The binder covers a patch of loops and helical residues near the C-terminus of its target, a pentapeptide repeat-containing protein from Alphaproteobacteria. This surface mixes hydrophobic side chains, charges and exposed backbone.

Target sequence: MTTNEMDRILQQHGEWLHSGNGGARAILIDADLRGLDLRAADLRNADLRGANLSDTDLSSANLSGANLSQANLYGSNLESALLTEADLSEADLRRANLSGTDLSHVEAWRANLKGSRVDPADLHTLLGCEMP

Starting minibinder, 84 residues: MIKKSYSGDGVRVELDEDNILTVTVKPEGKEEVTLSFYFPNGLDDISLILDIISDVSAELGKDRKMYDSLRRFLAKVLGLKPPR

Co-folded model of the target and the binder:
């Protein structure tokens, strides 16, 4: 996917988030987004299932509520991203930078986190230990 | 001696006084698997904890109940605290 195509999708998504009037939710299932600069992108509630986001710069992006299940996030930069309530089930997060992320209520079942950078305070959340 | 041990749902996680963590998983209808991990620099080795979660999760297949128990037992054995 080209930068121009992604910019158009993000513009339509932003309209959808605001009112749904004239916009369209970002549906990026199995999309190839490798190497795109998506810093600070507003991807709230986007459907990114199976998307290839390897080596993508997503720093400071808002991915809250996004469906990232089975997404390839290998080597991605998620520094300071918002991932509140995101679905990371079965995602490949190897070597991803998750420093400073908001991982509140994230689902990480079977996510692969080998070699990722994770703040110590977030480890308990990633383990899914919300109940005793 | 064993410092902490938790078991349930076909998963057992034990930590001994030598900082050897042993994870035993027995998926229904499958062979029991035991994996051992040594924490030479203390139980707060985040990189090693992430490796353990990933390696053991591969042995569980798609059994969500075993996965949830594994992660809960690991957090308890390693003394991890919720941030909120």
């Amino acid at each position: 996917m080209t930068t121009n195509e992604m910019d158009r999708i993000l513009q339509q998504h932003g309209e959808w988030l605001h009112s749904g009037n004239g916009g369209a939710r970002a549906i990026l299932i199995d999309a190839d987004l490798r190497g795109l600069d998506l810093r600070a992108a507003d991807l709230r509630n986007a459907d990114l299932r199976g998307a290839n986001l390897s080596d993508t710069d997503l720093s400071s992006a808002n991915l809250s509520g996004a469906n990232l299940s089975q997404a390839n996030l290998y080597g991605s930069n998620l520094e300071s991203a918002l991932l509140t309530e995101a679905d990371l089930s079965e995602a490949d997060l190897r070597r991803a930078n998750l420093s400073g992320t908001d991982l509140s209520h994230v689902e990480a079942w079977r996510a692969n986190l080998k070699g990722s950078r994770v703040d110590p305070a977030d480890l308990h959340t990633l383990l899914g230990c919300e109940m005793p | 001696m064993i410092k902490k041990s938790y078991s349930g749902d076909g998963v057992r996680v034990e930590l001994d006084e030598d900082n050897i963590l042993t994870v035993t998983v027995k998926p229904e209808g499958k062979e029991e698997v035991t994996l051992s991990f040594y924490f030479p620099n203390g139980l707060d080795d985040i990189s090693l904890i992430l490796d353990i979660i990933s390696d053991v999760s591969a042995e569980l297949g798609k059994d969500r109940k075993m996965y949830d128990s594994l992660r809960r037992f690991l957090a308890k054995v390693l003394g991890l605290k919720p941030p909120r």

All structures and binding effects here are inferred by computation rather than observed. Each step alters the parent, meaning the best design so far. Changes are always in the binder, and residues numbered 90 or higher are the target's.

## Step 1: I53Y

I53, in the binder's first helix, rests against target L127. Does I53Y weaken the interaction?

Result: No, predicted binding is essentially unaffected, and the parent stays. Tyrosine keeps L127, reaches L113 and hydrogen-bonds to the A108 backbone, yet these additions bring no clear benefit.

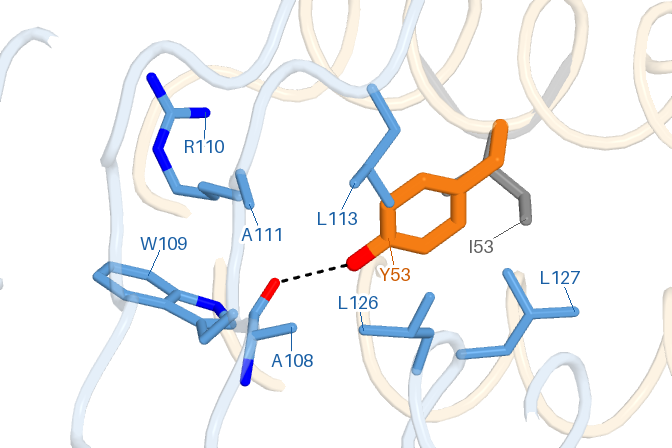
I53Y, with the old side chain gray, the new one orange and target residues, including A108, L113 and L127, blue. In every panel, a dashed line is a polar contact in that particular model; only those that persist from model to model count as bonds in the text.

## Step 2: I53W, K62W, Y67F, L80V

I53 touches target L127, and L80 touches L123. K62 and Y67 both contact W109, with K62 also salt-bridging E90 and Y67 hydrogen-bonding to the A108 backbone. Is this variant a better binder?

Result: No, it is predicted to be poorer. It has no reliable placement, possibly because two polar links disappear, though no single change can be blamed.

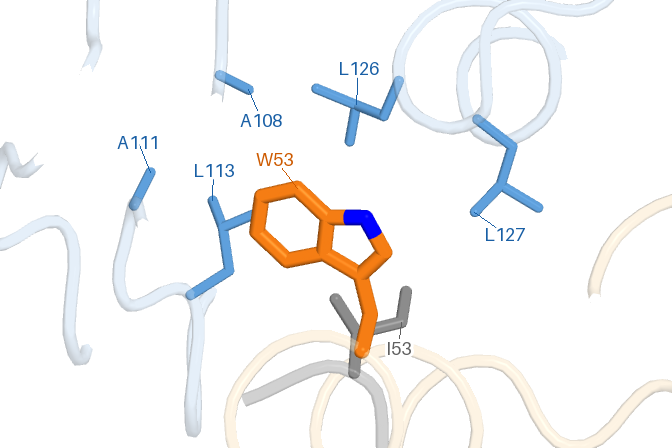
I53W near target A108, L113 and L127.

## Step 3: L50Q, G61D, L80F, R84N

First-helix L50 lies against target L113 and V118. Among the loop residues, G61's backbone hydrogen-bonds to R110, L80 meets L123, and R84 has no steady partner. How would these changes fare?

Result: Likely worse than the parent. The binding arrangement becomes uncertain, perhaps because polar glutamine suits the hydrophobic patch poorly, but the four effects cannot be separated.

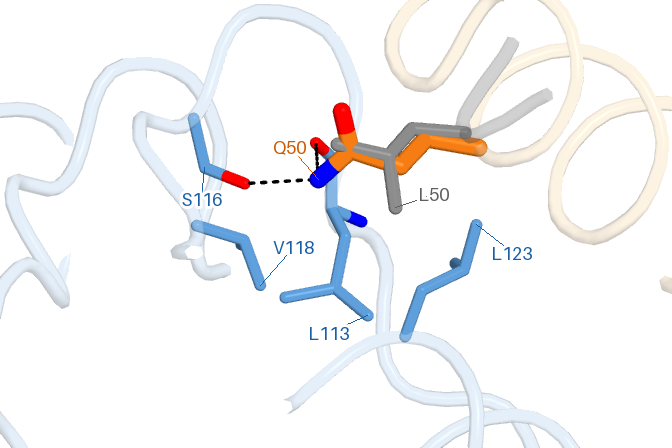
L50Q near target L113, V118 and L123.

## Step 4: I46M, Y67P, R71M, L80I

I46 touches target P120, and L80 touches L123. In the second helix, Y67 and R71 hydrogen-bond to the backbones of A108 and L127, respectively. Do these changes weaken the interaction?

Result: Yes, the modelled interaction weakens, with no dependable fit. Proline may disrupt the helix, and neither P67 nor M71 can donate the original hydrogen bond.

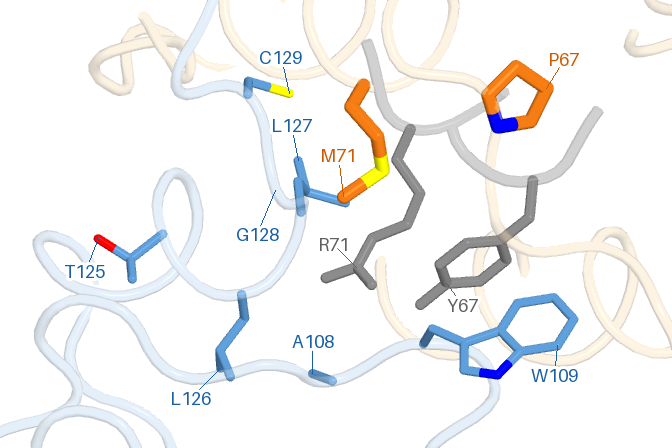
R71M and Y67P, laid onto the parent's pose, near target A108, W109 and L127.

## Step 5: R64E

Second-helix R64 forms a salt bridge with target E107 and leans on W109. Does R64E make a better binder?

Result: No, predicted binding is poorer. No convincing complex emerges, plausibly because reversing the charge turns attraction to E107 into repulsion.

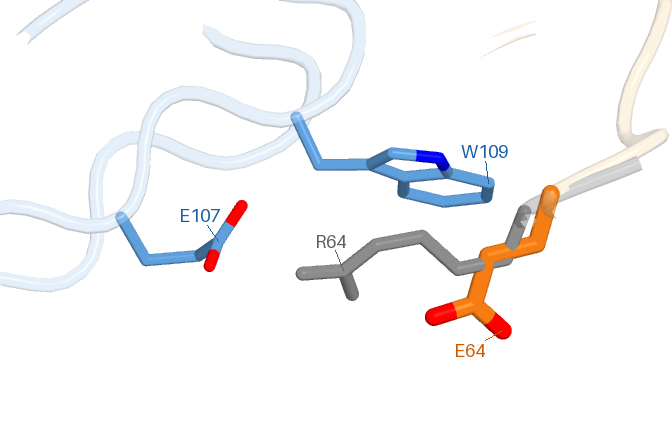
R64E beside target E107 and W109.

## Step 6: L50Q

L50 sits against target L113 and V118. Were the binder to carry L50Q alone, how would it fare?

Result: Likely worse, and its placement is uncertain. This change is harmful even without its step 3 companions, probably because an amide gives up water to face hydrophobic side chains.

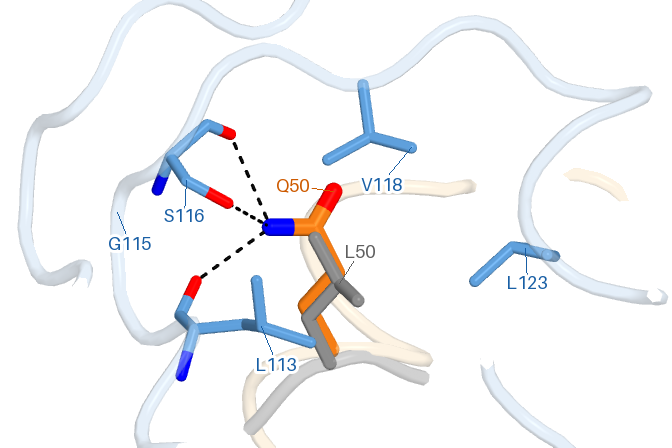
L50Q beside target L113, S116 and V118.

## Step 7: I46P, D55A, R71N, A75L

I46 contacts target P120, D55 pairs with K114, R71 bonds to the L127 backbone, and A75 meets C129. Does this combination weaken the interaction?

Result: Yes, weaker binding is predicted, without a clear docking position. A proline in the first helix and the lost salt bridge are both possible causes.

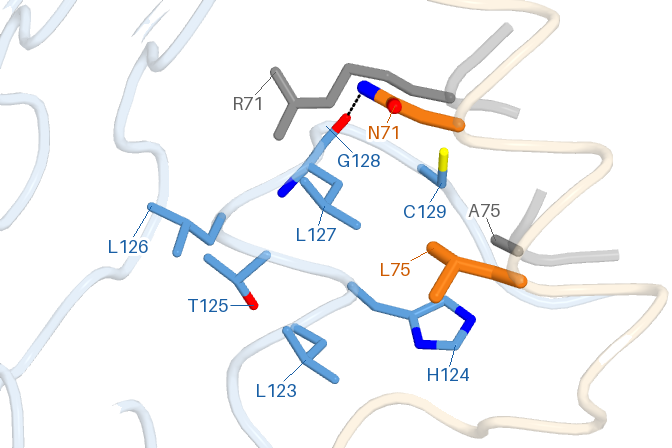
R71N and A75L near target L127 and C129.

## Step 8: S54L

First-helix S54 fits against target N112 and K114 and hydrogen-bonds to the L113 backbone. Is the S54L version a better binder?

Result: No, it is expected to be poorer. Its contacts cannot be trusted, but leucine lacks the hydroxyl and may be too bulky so near the target's backbone.

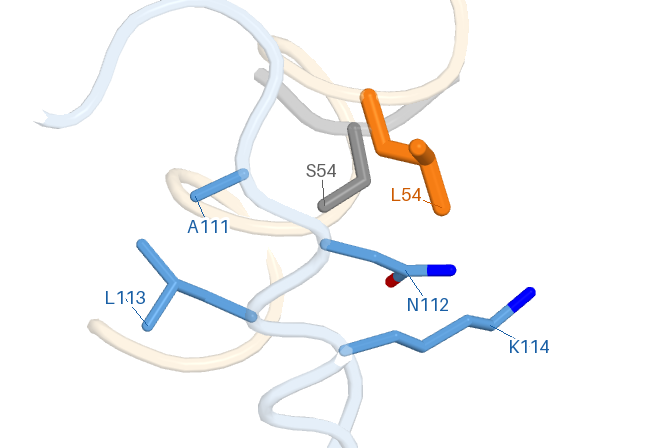
S54L beside target N112, L113 and K114.

## Step 9: I46D, Y67Q, R71Y, L80K

I46, Y67, R71 and L80 lie against target P120, W109, L127 and L123, respectively. How would the binder fare with all four replaced?

Result: Likely worse than the parent. No settled arrangement appears, and placing charges at two hydrophobic contacts may contribute.

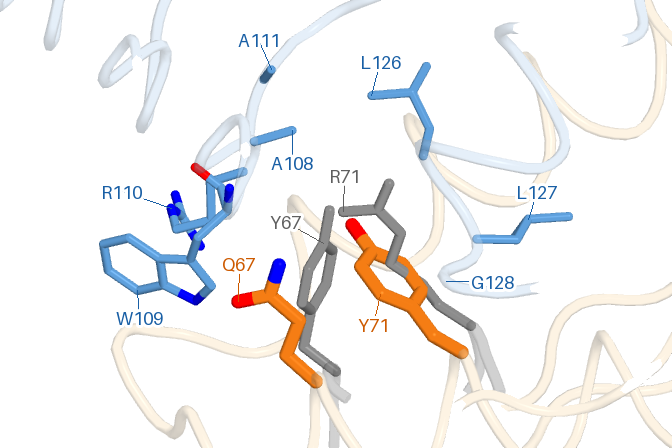
R71Y and Y67Q near target A108, W109 and L127.

## Step 10: L50K

L50 covers target L113 and V118. Does L50K weaken the interaction?

Result: Yes, the computed interaction weakens, leaving the binder's position in doubt. Burying a charge on this patch is probably costly.

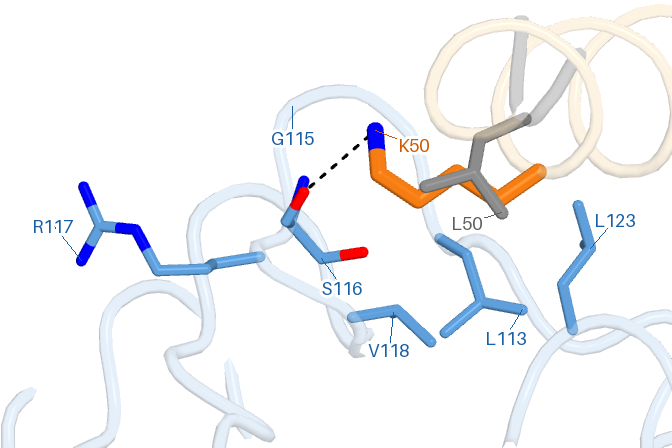
L50K near target L113, R117 and V118.

## Step 11: S54T, S57E, K62R, R72K

S54 bonds to the target's L113 backbone, and K62 contacts E90 and W109. S57 only grazes R110, as R72 does C129 and M131. Is this variant a better binder?

Result: No, the two are predicted to be on par, so the parent stays. R62 keeps both partners but approaches the like-charged R110, while E57 and K72 remain marginal. T54 touches K114, and the hydrogen bonds from positions 54 and 71 disappear at no evident net cost.

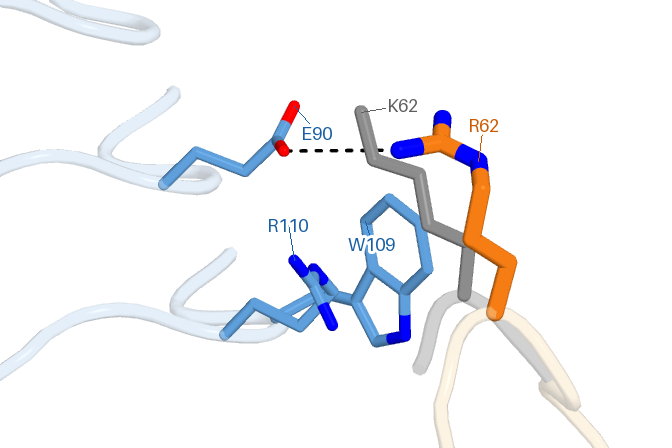
K62R beside target E90, W109 and R110.

## Step 12: L50Y

L50 nestles against target L113 and V118. Were the binder to carry L50Y, how would it fare?

Result: Likely worse, with no trustworthy bound structure. Since glutamine, lysine and tyrosine all lose, this site appears to need both leucine's nonpolar character and its modest size.

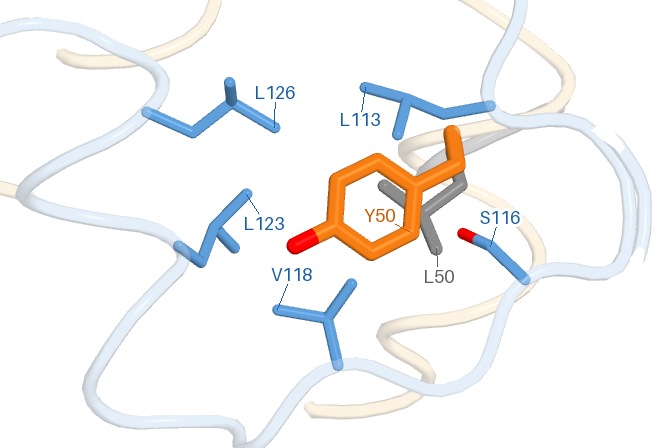
L50Y near target L113, V118 and L123.

## Step 13: K76Q

Second-helix K76 makes no lasting target contact. Does K76Q weaken the interaction?

Result: No, predicted binding is about the same, and the change is not kept. Glutamine also finds no partner, which probably explains the indifference.

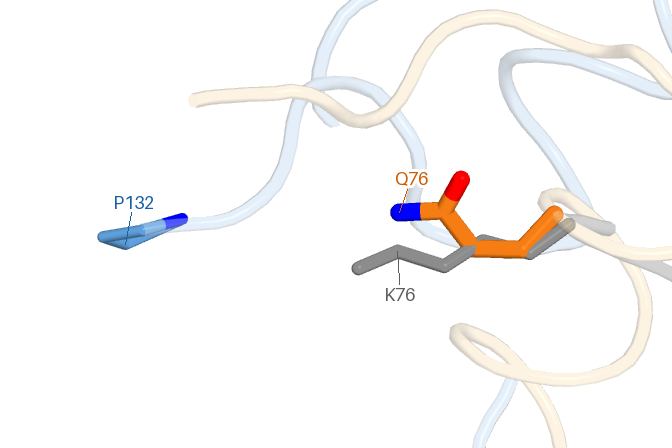
K76Q with target P132.

## Step 14: L80M

L80, in the loop after the second helix, touches target L123. Is the L80M version a better binder?

Result: Yes, it is predicted to be better and becomes the parent. Methionine spans L123, H124 and L127, suggesting that its flexible chain follows this surface more closely. That apparently outweighs losing R71's hydrogen bond to L127 and A75's contact with C129.

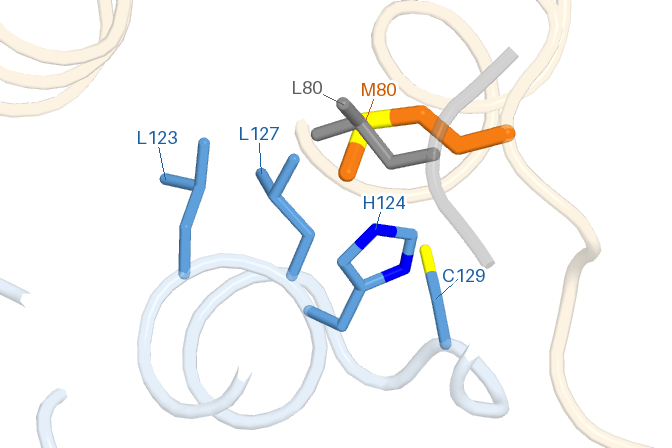
L80M beside target L123, H124 and L127.

## Step 15: P83K

P83, in the binder's tail, rests on target G128 and C129. How would P83K fare against the parent?

Result: Likely better, and it is carried forward. K83 keeps both contacts, adds E130 and forms a backbone-to-backbone hydrogen bond with G128. Replacing proline frees the backbone and supplies an NH group, which may matter more than the charge.

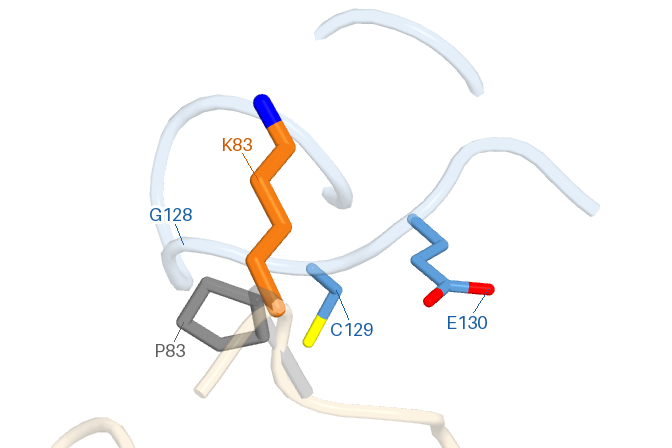
P83K beside target G128, C129 and E130.

## Step 16: I46Y, D55Y, R71L, K83G

I46 touches target P120 and L123, and D55 pairs with K114. R71 now bonds to the L126 backbone, and K83 to that of G128. Do these changes weaken the interaction?

Result: Yes, predicted binding is far weaker, and no credible fit is found. Crowding at position 46, lost polar links and a floppier tail could all contribute.

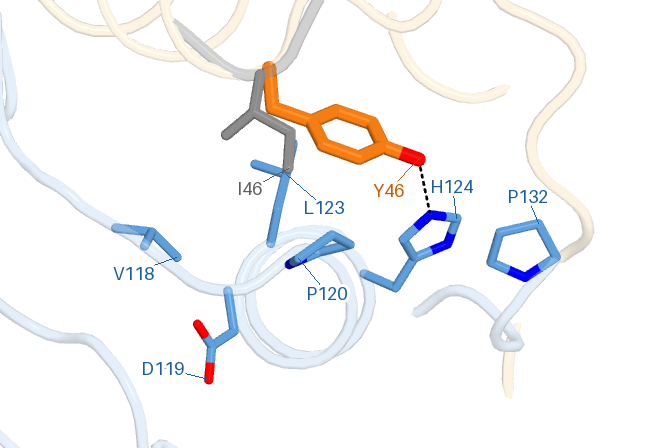
I46Y near target P120, L123 and H124.

## Step 17: I49T, I53Y, L70F, R71K

I49 touches target L123, and I53 touches L127. R71 contacts L127 and bonds to the L126 backbone, while L70 has no regular partner. Is this variant a better binder?

Result: Yes, it is predicted to be better, and all four changes are kept. Y53 hydrogen-bonds to the A108 backbone and contacts L113, L126 and L127. T49 retains L123, L74 gains L127, K71 only brushes the target, and F70 stays off it. I53Y alone was neutral in step 1, so the gain may depend on its companions or the newer parent.

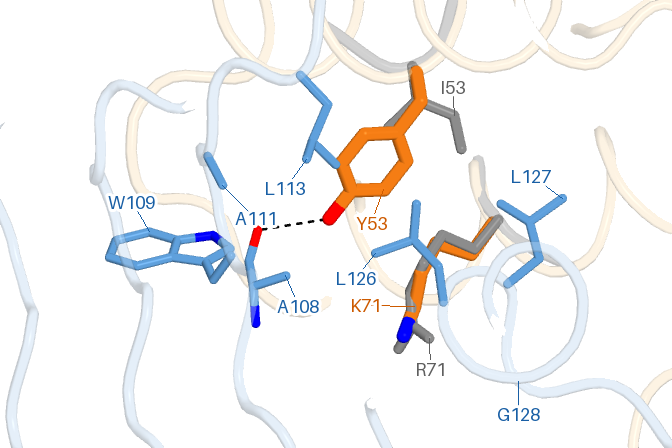
I53Y and R71K near target A108, L113, L126 and L127.

## What this target wants

The best design carries I49T, I53Y, L70F, R71K, L80M and P83K. It is predicted to bind far better than the start, with a confidently modelled interface.

Its sequence: MIKKSYSGDGVRVELDEDNILTVTVKPEGKEEVTLSFYFPNGLDDISLTLDIYSDVSAELGKDRKMYDSFKRFLAKVLGMKPKR

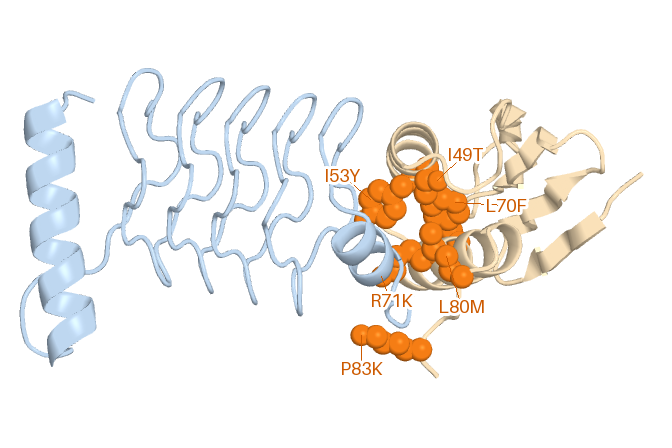
The final complex, with the target pale blue, the binder pale orange and side chains that differ from the start as orange spheres.

The predictions favor hydrophobic cover for target L113, V118, L123 and L127, supplied mainly by binder I46, L50, Y53, L74 and M80. Single changes support leucine at 50 and flexible methionine at 80, whereas tyrosine at 53 appears in a gain only with other changes.

Around this core, they favor a small hydroxyl-bearing side chain at 54 and a positive one at 64, facing target E107. D55 pairs with target K114, and K62, R64 and Y67 gather around W109. In the tail, lysine is favored over proline at 83, with the K81 and K83 backbones bonding to target E130 and G128.

The predictions argue against polar, charged or bulky aromatic residues at 50, a bulky hydrophobe at 54 and a negative charge at 64. Prolines in the helices and charges at 46 or 80 also look unfavorable, although they appear only in combinations.